Mutating a minibinder against a bacterial superoxide dismutase domain

The target is a protein from Bacillota that contains a copper/zinc-binding superoxide dismutase domain, and the sequence used here may cover only part of the whole protein. The binding site is a patch of beta strands and adjoining loops.

Target sequence: MTDHHTDNSYENPGRLYLETALSQMPAAYAELMGNPGTGEINGMVRFYPIGAGVLVNAEIYGLPVSTVPCGSEIFGFHIHEGHSCTGDSSDPYANAGAHYNPALCPHPAHEGDLPPLFGNNGSAWMMYYTDRFRVPDIIGKTVIIHSSPDDFSTQPAGHSGTKIACGTIHSV

Starting minibinder, 63 residues: MLVLPLPFGVVIIVDDDDNVEYEPDPDYNDRVEVDDFPDINIVSIYDEDGDLLGVVYLPKRRR

This is the structural model for those sequences.
């Protein structure tokens, strides 16, 4: 039997709204895929409008696992301005362009600057609430996973390394 | 108040003052750490072997 909870719905409409947002379809999503050199990377990033902001959830698999002592399994994670997961042989996602940055701030204050992914044997799961954008603002843009940790200070991209996976953000 | 049921058998609860609590599921042995920083709460979830399962980043509302 599913427990029906009604004790606070009439006292705090914002609270009830937040409680039900995660039980529904996201308002937008990006399906992330690797490229020939990183082809096992796959996953989903979902975007949920909550209050004045957005709850971002990432569920990623097939991330590189370090084979060297003291190697890193932390990956830079950003929304980019470009609308295409295409590029060339030296950067398979060159057409994703720069980090999403409508307020014209330096890294790490771009609207598209997200917390990093922490890999555990190729899997990463994160959730992040932000009010720096609304879901309609990011439709058509791209989500990028980078090969190295974001240092959160070097311009323009935190010295995050090459782009290893990409997905275009689609409205639901 | 924000209620986040996570896939790791944990429910994260954030009240209107940005205080974070959690309720573990008795069917799971995951460990939860809440780090309360001036501008953000960070919740880290580990399995029983100490491996990181996921992270939740909850910026605090500015006052």
């Amino acid at each position: 039997m599913t427990d029906h909870h009604t004790d606070n719905s009439y006292e705090n409409p914002g609270r009830l709204y937040l409680e039900t947002a995660l039980s529904q379809m996201p308002a937008a999503y990006a399906e992330l895929m690797g490229n020939p050199g990183t082809g096992e990377i796959n996953g989903m990033v979902r975007f949920y409008p909550i209050g004045a902001g957005v709850l971002v959830n990432a569920e990623i698999y097939g991330l590189p696992v370090s084979t060297v002592p003291c190697g890193s399994e932390i990956f830079g994670f950003h929304i980019h301005e470009g609308h295409s997961c295409t590029g060339d042989s030296s950067d398979p996602y060159a057409n994703a362009g720069a980090h999403y940055n409508p307020a014209l701030c330096p890294h790490p204050a771009h609207e598209g600057d997200l917390p990093p992914l922490f890999g555990n044997n190729g899997s990463a799961w994160m959730m992040y609430y932000t009010d720096r954008f609304r879901v309609p603002d990011i439709i058509g843009k791209t989500v990028i996973i980078h090969s190295s940790p974001d240092d959160f200070s070097t311009q323009p991209a935190g010295h995050s390394g090459t782009k290893i996976a990409c997905g275009t953000i689609h409205s639901v | 108040m924000l209620v986040l049921p996570l896939p790791f058998g944990v429910v994260i609860i954030v009240d209107d003052d940005d205080n974070v609590e959690y309720e573990p599921d008795p069917d799971y042995n995951d460990r939860v750490e809440v780090d309360d920083f001036p501008d953000i709460n960070i919740v880290s979830i580990y399995d029983e072997d100490g491996d990181l399962l996921g992270v939740v980043y909850l910026p605090k509302r500015r006052r």

At the outset, the binder's first strand lies against target Arg15, Leu18 and Met127, and the loop that follows rests on target Trp125. Its sixth strand forms backbone hydrogen bonds with target Trp125, Met127 and Tyr129.

All structures and effects described here come from computer modelling, and none has been confirmed by experiment. In each round, a script mutates the template, meaning the best design so far, and the variant is compared with it. Mutated residues always belong to the binder.

1. The first round changes proline 7 to methionine and glycine 54 to phenylalanine. Pro7, in a loop, rests on target Trp125, which Gly54 in the sixth strand only grazes. Together, the mutations severely compromise the predicted affinity. The model finds no reliable binding arrangement, so there are no new contacts to read. Losing proline's rigidity or crowding a ring into glycine's place could each be responsible.

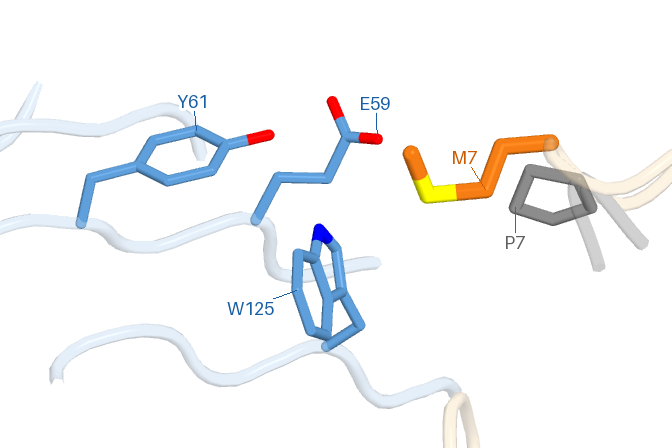
Proline 7 to methionine near target Glu59, Tyr61 and Trp125, with the old side chain gray, the new one orange and target residues blue. These views use one predicted model apiece and draw its polar contacts as dashes; the text counts only contacts that most of the models share.

2. Next come proline 5 to arginine and tyrosine 57 to tryptophan. Pro5, in the first strand, skims target Leu22. Tyr57, in the sixth, packs against target Pro115, Met126 and Tyr128 and pairs its backbone with Met127 and Tyr129. The binder bearing both is predicted to outperform the template, and replaces it. Trp57 keeps these contacts and adds target Pro116 and Phe118, while Arg5 only brushes Thr20 and Leu22, and binder Pro59 loses Tyr129. The larger ring plausibly covers more hydrophobic surface, though the gain cannot be assigned to either mutation alone.

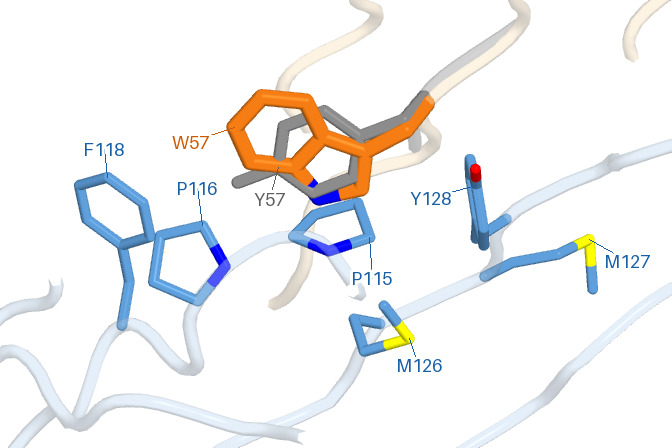
Tyrosine 57 to tryptophan among target Pro115, Pro116, Phe118, Met126 and Tyr128.

3. This round mutates methionine 1 to isoleucine and valine 3 to glutamine, both in the first strand. Met1 lies against target Arg15 and Tyr17, and Val3 against Tyr17. If the binder acquires both, the complex is expected to be less stable. Ile1 meets target Leu16 and Tyr17, but Gln3 makes only glancing contact with Tyr17, Leu18 and Thr20. A flexible, polar side chain may cover the tyrosine ring poorly, although Ile1 could share the blame.

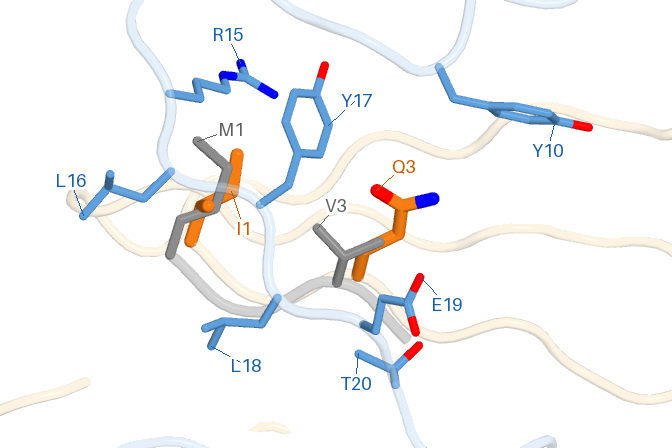
Methionine 1 to isoleucine and valine 3 to glutamine beside target Arg15, Leu16, Tyr17, Leu18 and Thr20.

4. Leucine 2, a first-strand residue in faint contact with target Ile50, is mutated to methionine. Predicted affinity is conserved, and the template stays. Met2 reaches target Tyr129, but exchanging one medium-sized hydrophobic side chain for another apparently brings no net benefit here.

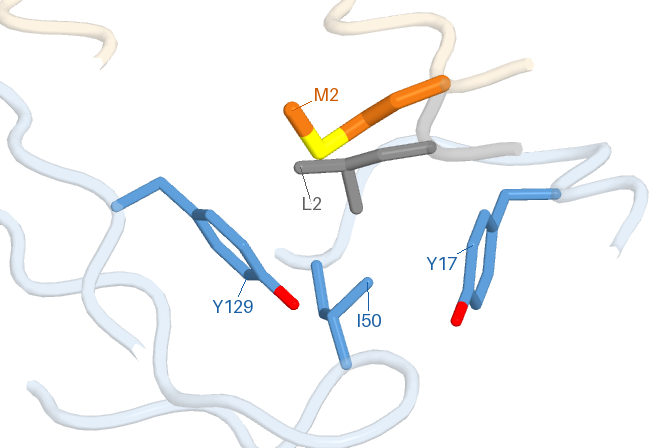
Leucine 2 to methionine near target Tyr17, Ile50 and Tyr129.

5. Arginine 5 to isoleucine is paired with glycine 54 to phenylalanine. Arg5 lightly touches target Thr20 and Leu22, as Gly54 does Trp125. In the prediction, this binder underperforms the template by a wide margin, and it cannot be placed on the target with confidence. Phe54 is shared with round 1, which suggests that there is little room at this position, but it is never tested alone.

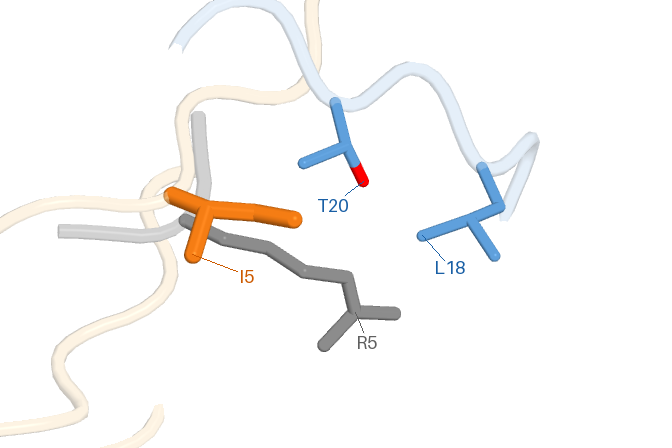
Arginine 5 to isoleucine near target Leu18 and Thr20, with the variant overlaid on the template's pose.

6. The mutation here is leucine 52 to tyrosine, in a loop whose backbone hydrogen-bonds to target Asn120. With it, the modelled complex is less stable. Tyr52 keeps that bond and packs against target Phe118, and binder Val55 gains Met126, but binder Trp57 loses Pro116. Fitting a new ring against Phe118 may disturb the neighbouring tryptophan.

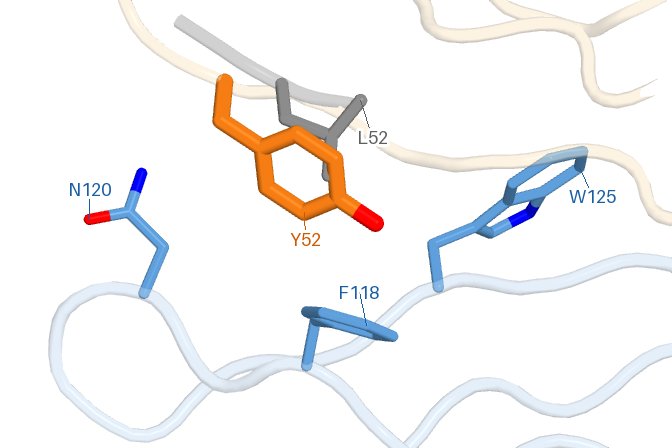
Leucine 52 to tyrosine beside target Phe118, Asn120 and Trp125.

7. This round combines leucine 6 to tyrosine with glutamate 23 to lysine. Leu6, in the first strand, sits on target Trp125 and Met127, whereas Glu23, in the third, has no lasting contact with the target. The pair sharply reduces the computed affinity. Tyr6 retains only Trp125, binder Met1 loses target Tyr17, and Lys23 also stays out of contact. Tyrosine probably fits the hydrophobic patch less well than leucine, though the charge reversal could act indirectly.

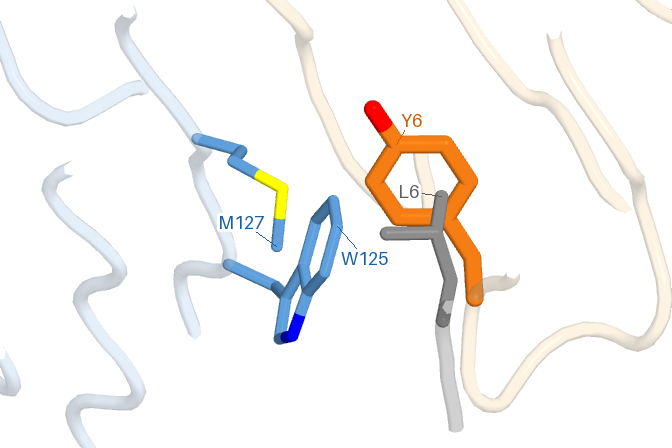
Leucine 6 to tyrosine next to target Trp125 and Met127.

8. Valine 3, which leans on target Tyr17, is mutated to alanine. The resulting binder is predicted to fall short of the template. Ala3 merely skims target Arg15, Leu18 and Glu19, and binder Met1 also loses Tyr17. As with glutamine in round 3, the packing on the tyrosine is gone, which suggests that valine's compact, branched, strand-favoring side chain matters.

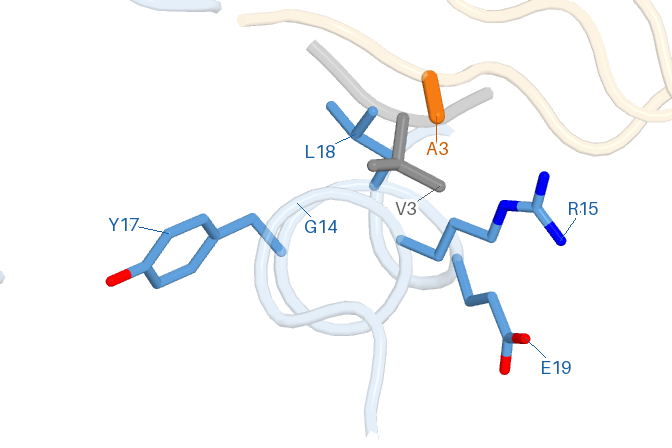
Valine 3 to alanine near target Arg15, Tyr17, Leu18 and Glu19.

9. The mutations are arginine 5 to leucine and leucine 53 to histidine. Arg5 brushes target Thr20 and Leu22, and Leu53, in the sixth strand, brushes Trp125. Assuming the binder acquires both, the complex is predicted to be less stable. Leu5 sits loosely by target Leu18, Glu19 and Leu22, His53 remains marginal at Trp125, and binder Met1 loses Tyr17. Neither new side chain finds firm packing, and their effects cannot be separated.

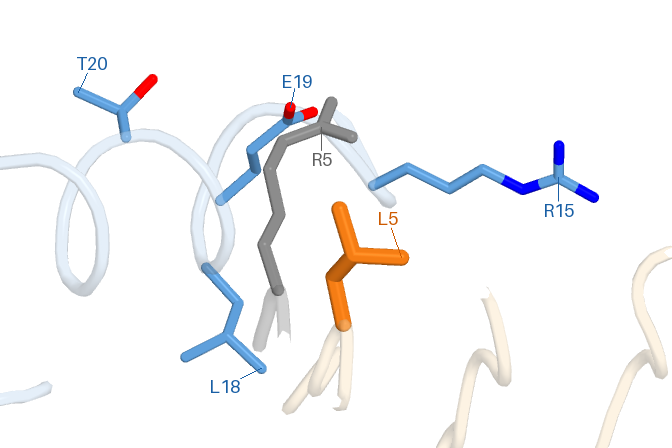
Arginine 5 to leucine near target Arg15, Leu18, Glu19 and Thr20.

10. Valine 55 to threonine alters a sixth-strand residue whose backbone hydrogen-bonds to target Trp125 and Met127. Predicted affinity improves, and the variant becomes the template. Thr55 keeps the same bonds while binder Val56 loses Trp125, so the contacts do not explain the gain. Threonine preserves valine's branched shape, and its hydroxyl may suit the surroundings better. In models of this new template, the first strand also pairs with the target backbone: binder Met1 with Leu16 and Leu18, and binder Val3 with Leu18 and Thr20.

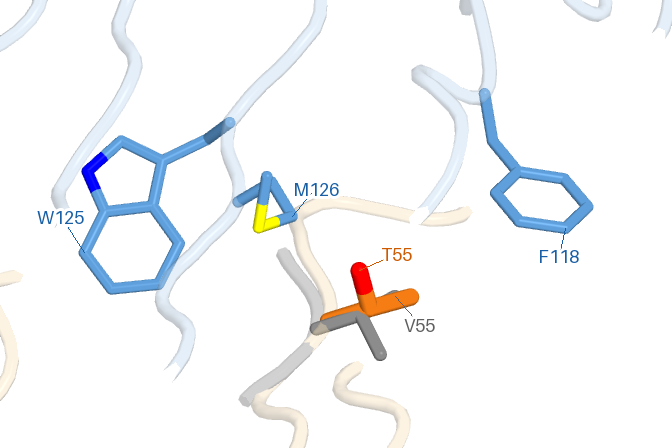
Valine 55 to threonine beside target Phe118, Trp125 and Met126.

11. Leucine 2 to serine comes with tryptophan 57 to phenylalanine. Leu2 now packs against target Leu18, and Trp57 spans Pro115, Pro116, Phe118, Met126 and Tyr128. This binder performs far below the template in the prediction. Ser2 only grazes target Leu16, and Phe57 loses Pro116. The binder shifts position, bringing its Thr55 onto Phe118 and breaking first-strand hydrogen bonds to Leu16, Leu18 and Thr20. Both mutations remove hydrophobic bulk, so either may loosen the fit.

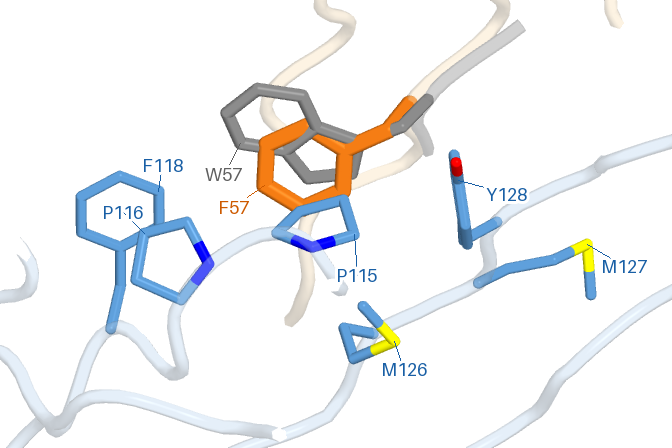
Tryptophan 57 to phenylalanine among target Pro115, Pro116, Phe118, Met126 and Tyr128.

12. Leucine 2 to methionine returns, this time with Leu2 resting on target Leu18. Should the binder acquire it, the complex is expected to be less stable. Met2 touches both Leu18 and Tyr129 of the target, but binder Met1 loses its backbone bonds to Leu16 and Leu18, and binder Val3 leaves Tyr17. Reaching Tyr129 may pull the strand out of line. A mutation that is neutral in round 4 can thus be costly on a different template.

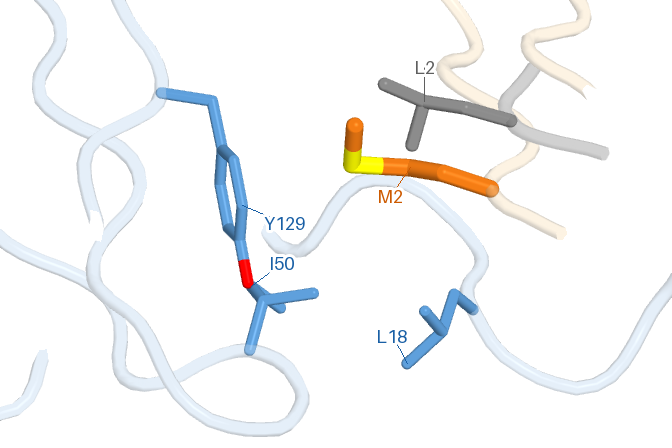
Leucine 2 to methionine near target Leu18, Ile50 and Tyr129.

13. This round changes arginine 5 to glutamate and valine 56 to alanine. In this template Arg5 lies against target Glu19 and forms a salt bridge with it, while Val56, in the sixth strand, packs on Met127. The modelled affinity drops steeply. Glu5 has only slight contact with target Leu22, as Ala56 does with Met127. Binder Val3 loses Tyr17 and its backbone bonds to Leu18 and Thr20, although binder Asp47 gains a hydrogen bond to Asn120. Repulsion from Glu19 and thinner hydrophobic packing could both contribute.

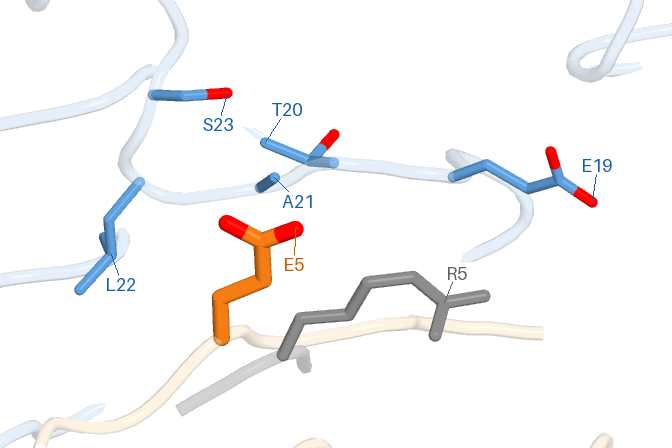
Arginine 5 to glutamate near target Glu19, Thr20 and Leu22.

14. Valine 11 to isoleucine affects the second strand, at a position with no persistent target contact. The binder carrying it is predicted to underperform the template. Ile11 does not reach the target either, and binder Val3 loses its contact with Glu19. The contacts offer little explanation, though the added bulk might alter the binder's own packing.

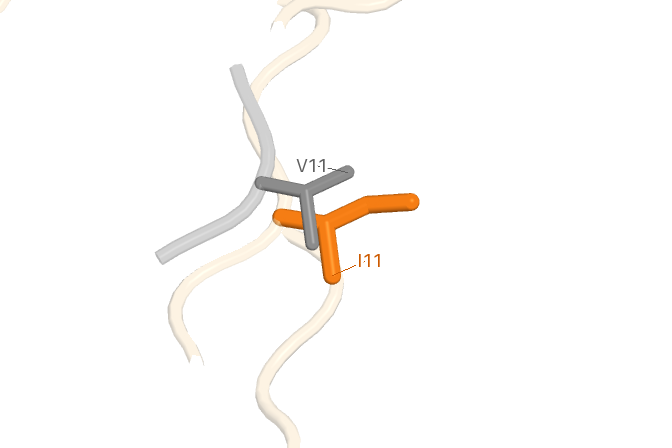
Valine 11 to isoleucine, with no target residue near enough to be drawn.

15. Proline 59, a sixth-strand residue lying against target Tyr128, is mutated to tyrosine. With this change, the complex is computed to be much less stable. Tyr59 still meets Tyr128, yet the binder's first strand loses backbone bonds to target Leu16, Leu18 and Thr20. Proline's small, rigid ring may help set an orientation that lets both binder strands engage at once.

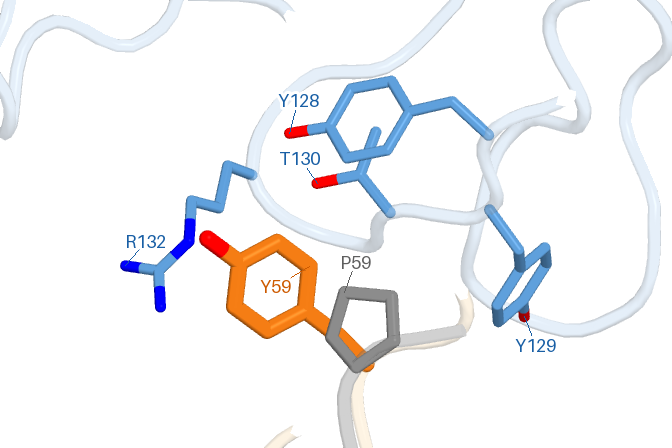
Proline 59 to tyrosine near target Tyr128, Tyr129, Thr130 and Arg132.

16. Arginine 5 to lysine keeps a positive charge on the residue that forms the salt bridge with target Glu19. Introduced into the binder, it lowers the predicted affinity. Lys5 is only loosely in touch with Glu19 and Leu22, the salt bridge disappears, and backbone bonds from binder Met1 to Leu18 and Val3 to Thr20 are lost. Charge alone seems insufficient, perhaps because arginine's longer reach and flat guanidinium group engage the carboxylate better.

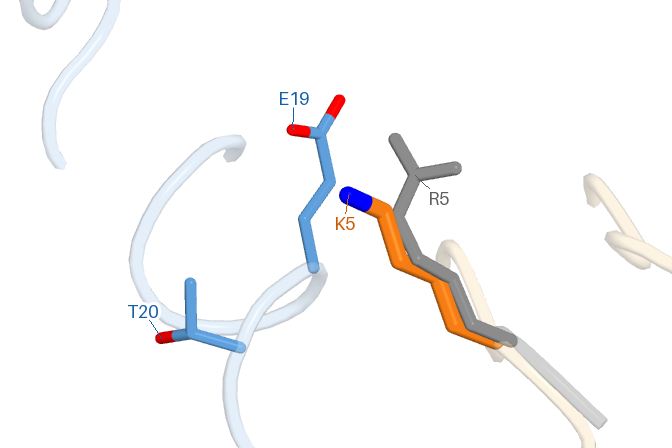
Arginine 5 to lysine beside target Glu19 and Thr20.

17. Phenylalanine 8, a loop residue packed against target Trp125, is mutated to leucine. This binder is predicted to do less well than the template. Leu8 holds no steady contact, binder Met1 loses its bonds to Leu16 and Leu18, and binder Leu4 leaves target Leu55. New contacts from binder Asp47, Thr55 and Val56 to target Asn120, Phe118 and Trp125, respectively, do not compensate. The aromatic ring probably reaches the tryptophan in a way that leucine cannot.

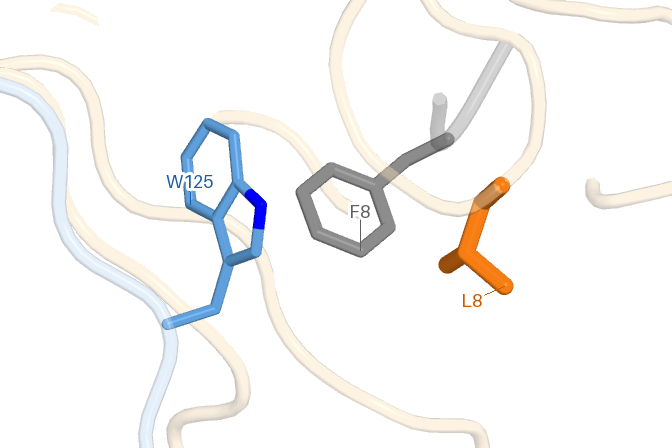
Phenylalanine 8 to leucine next to target Trp125.

The best design overall is the template from round 10, which carries proline 5 to arginine, valine 55 to threonine and tyrosine 57 to tryptophan. It is predicted to bind better than the starting design, and its interface is modelled with confidence.

Final sequence: MLVLRLPFGVVIIVDDDDNVEYEPDPDYNDRVEVDDFPDINIVSIYDEDGDLLGTVWLPKRRR

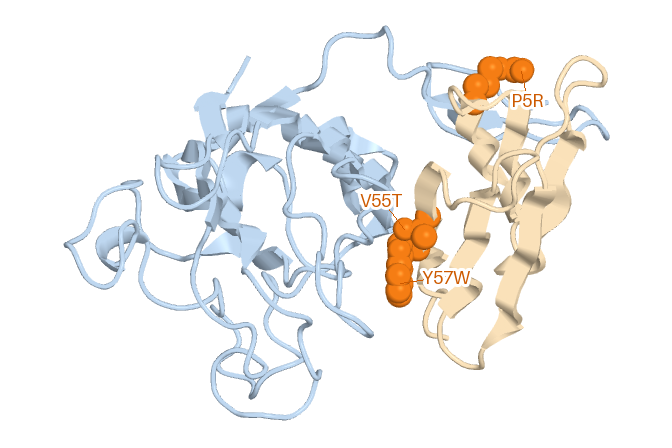
The whole final complex, with the target pale blue, the binder pale orange and the side chains that differ from the start shown as orange spheres.

For this target, the predictions favor a binder that pairs backbone to backbone along two stretches: binder Met1 and Val3 with target Leu16, Leu18 and Thr20, and binder Thr55 and Trp57 with target Trp125, Met127 and Tyr129. At binder position 57 they favor a large aromatic side chain that reaches target Pro116 and Phe118, although tryptophan is never tested in isolation. They prefer threonine to valine at 55, and arginine to lysine at 5, opposite target Glu19.

Hydrophobic side chains supply most of the rest. Binder Leu2 and Val3 cover target Leu18 and Tyr17, Leu4 meets Leu55, and Leu6, Pro7, Phe8 and Val56 cover the patch formed by Trp125 and Met127. Binder Leu52 and Pro59 rest on target Phe118 and Tyr128.

The predictions argue against shrinking binder position 3 or 8, and against tyrosine at 52 or 59. On the weaker evidence of paired mutations, they also discourage rings at 6 and 54, small residues at 2 and 56, and a negative charge at 5. Above all, they disfavor gaining a side-chain contact at the expense of the first strand's backbone pairing.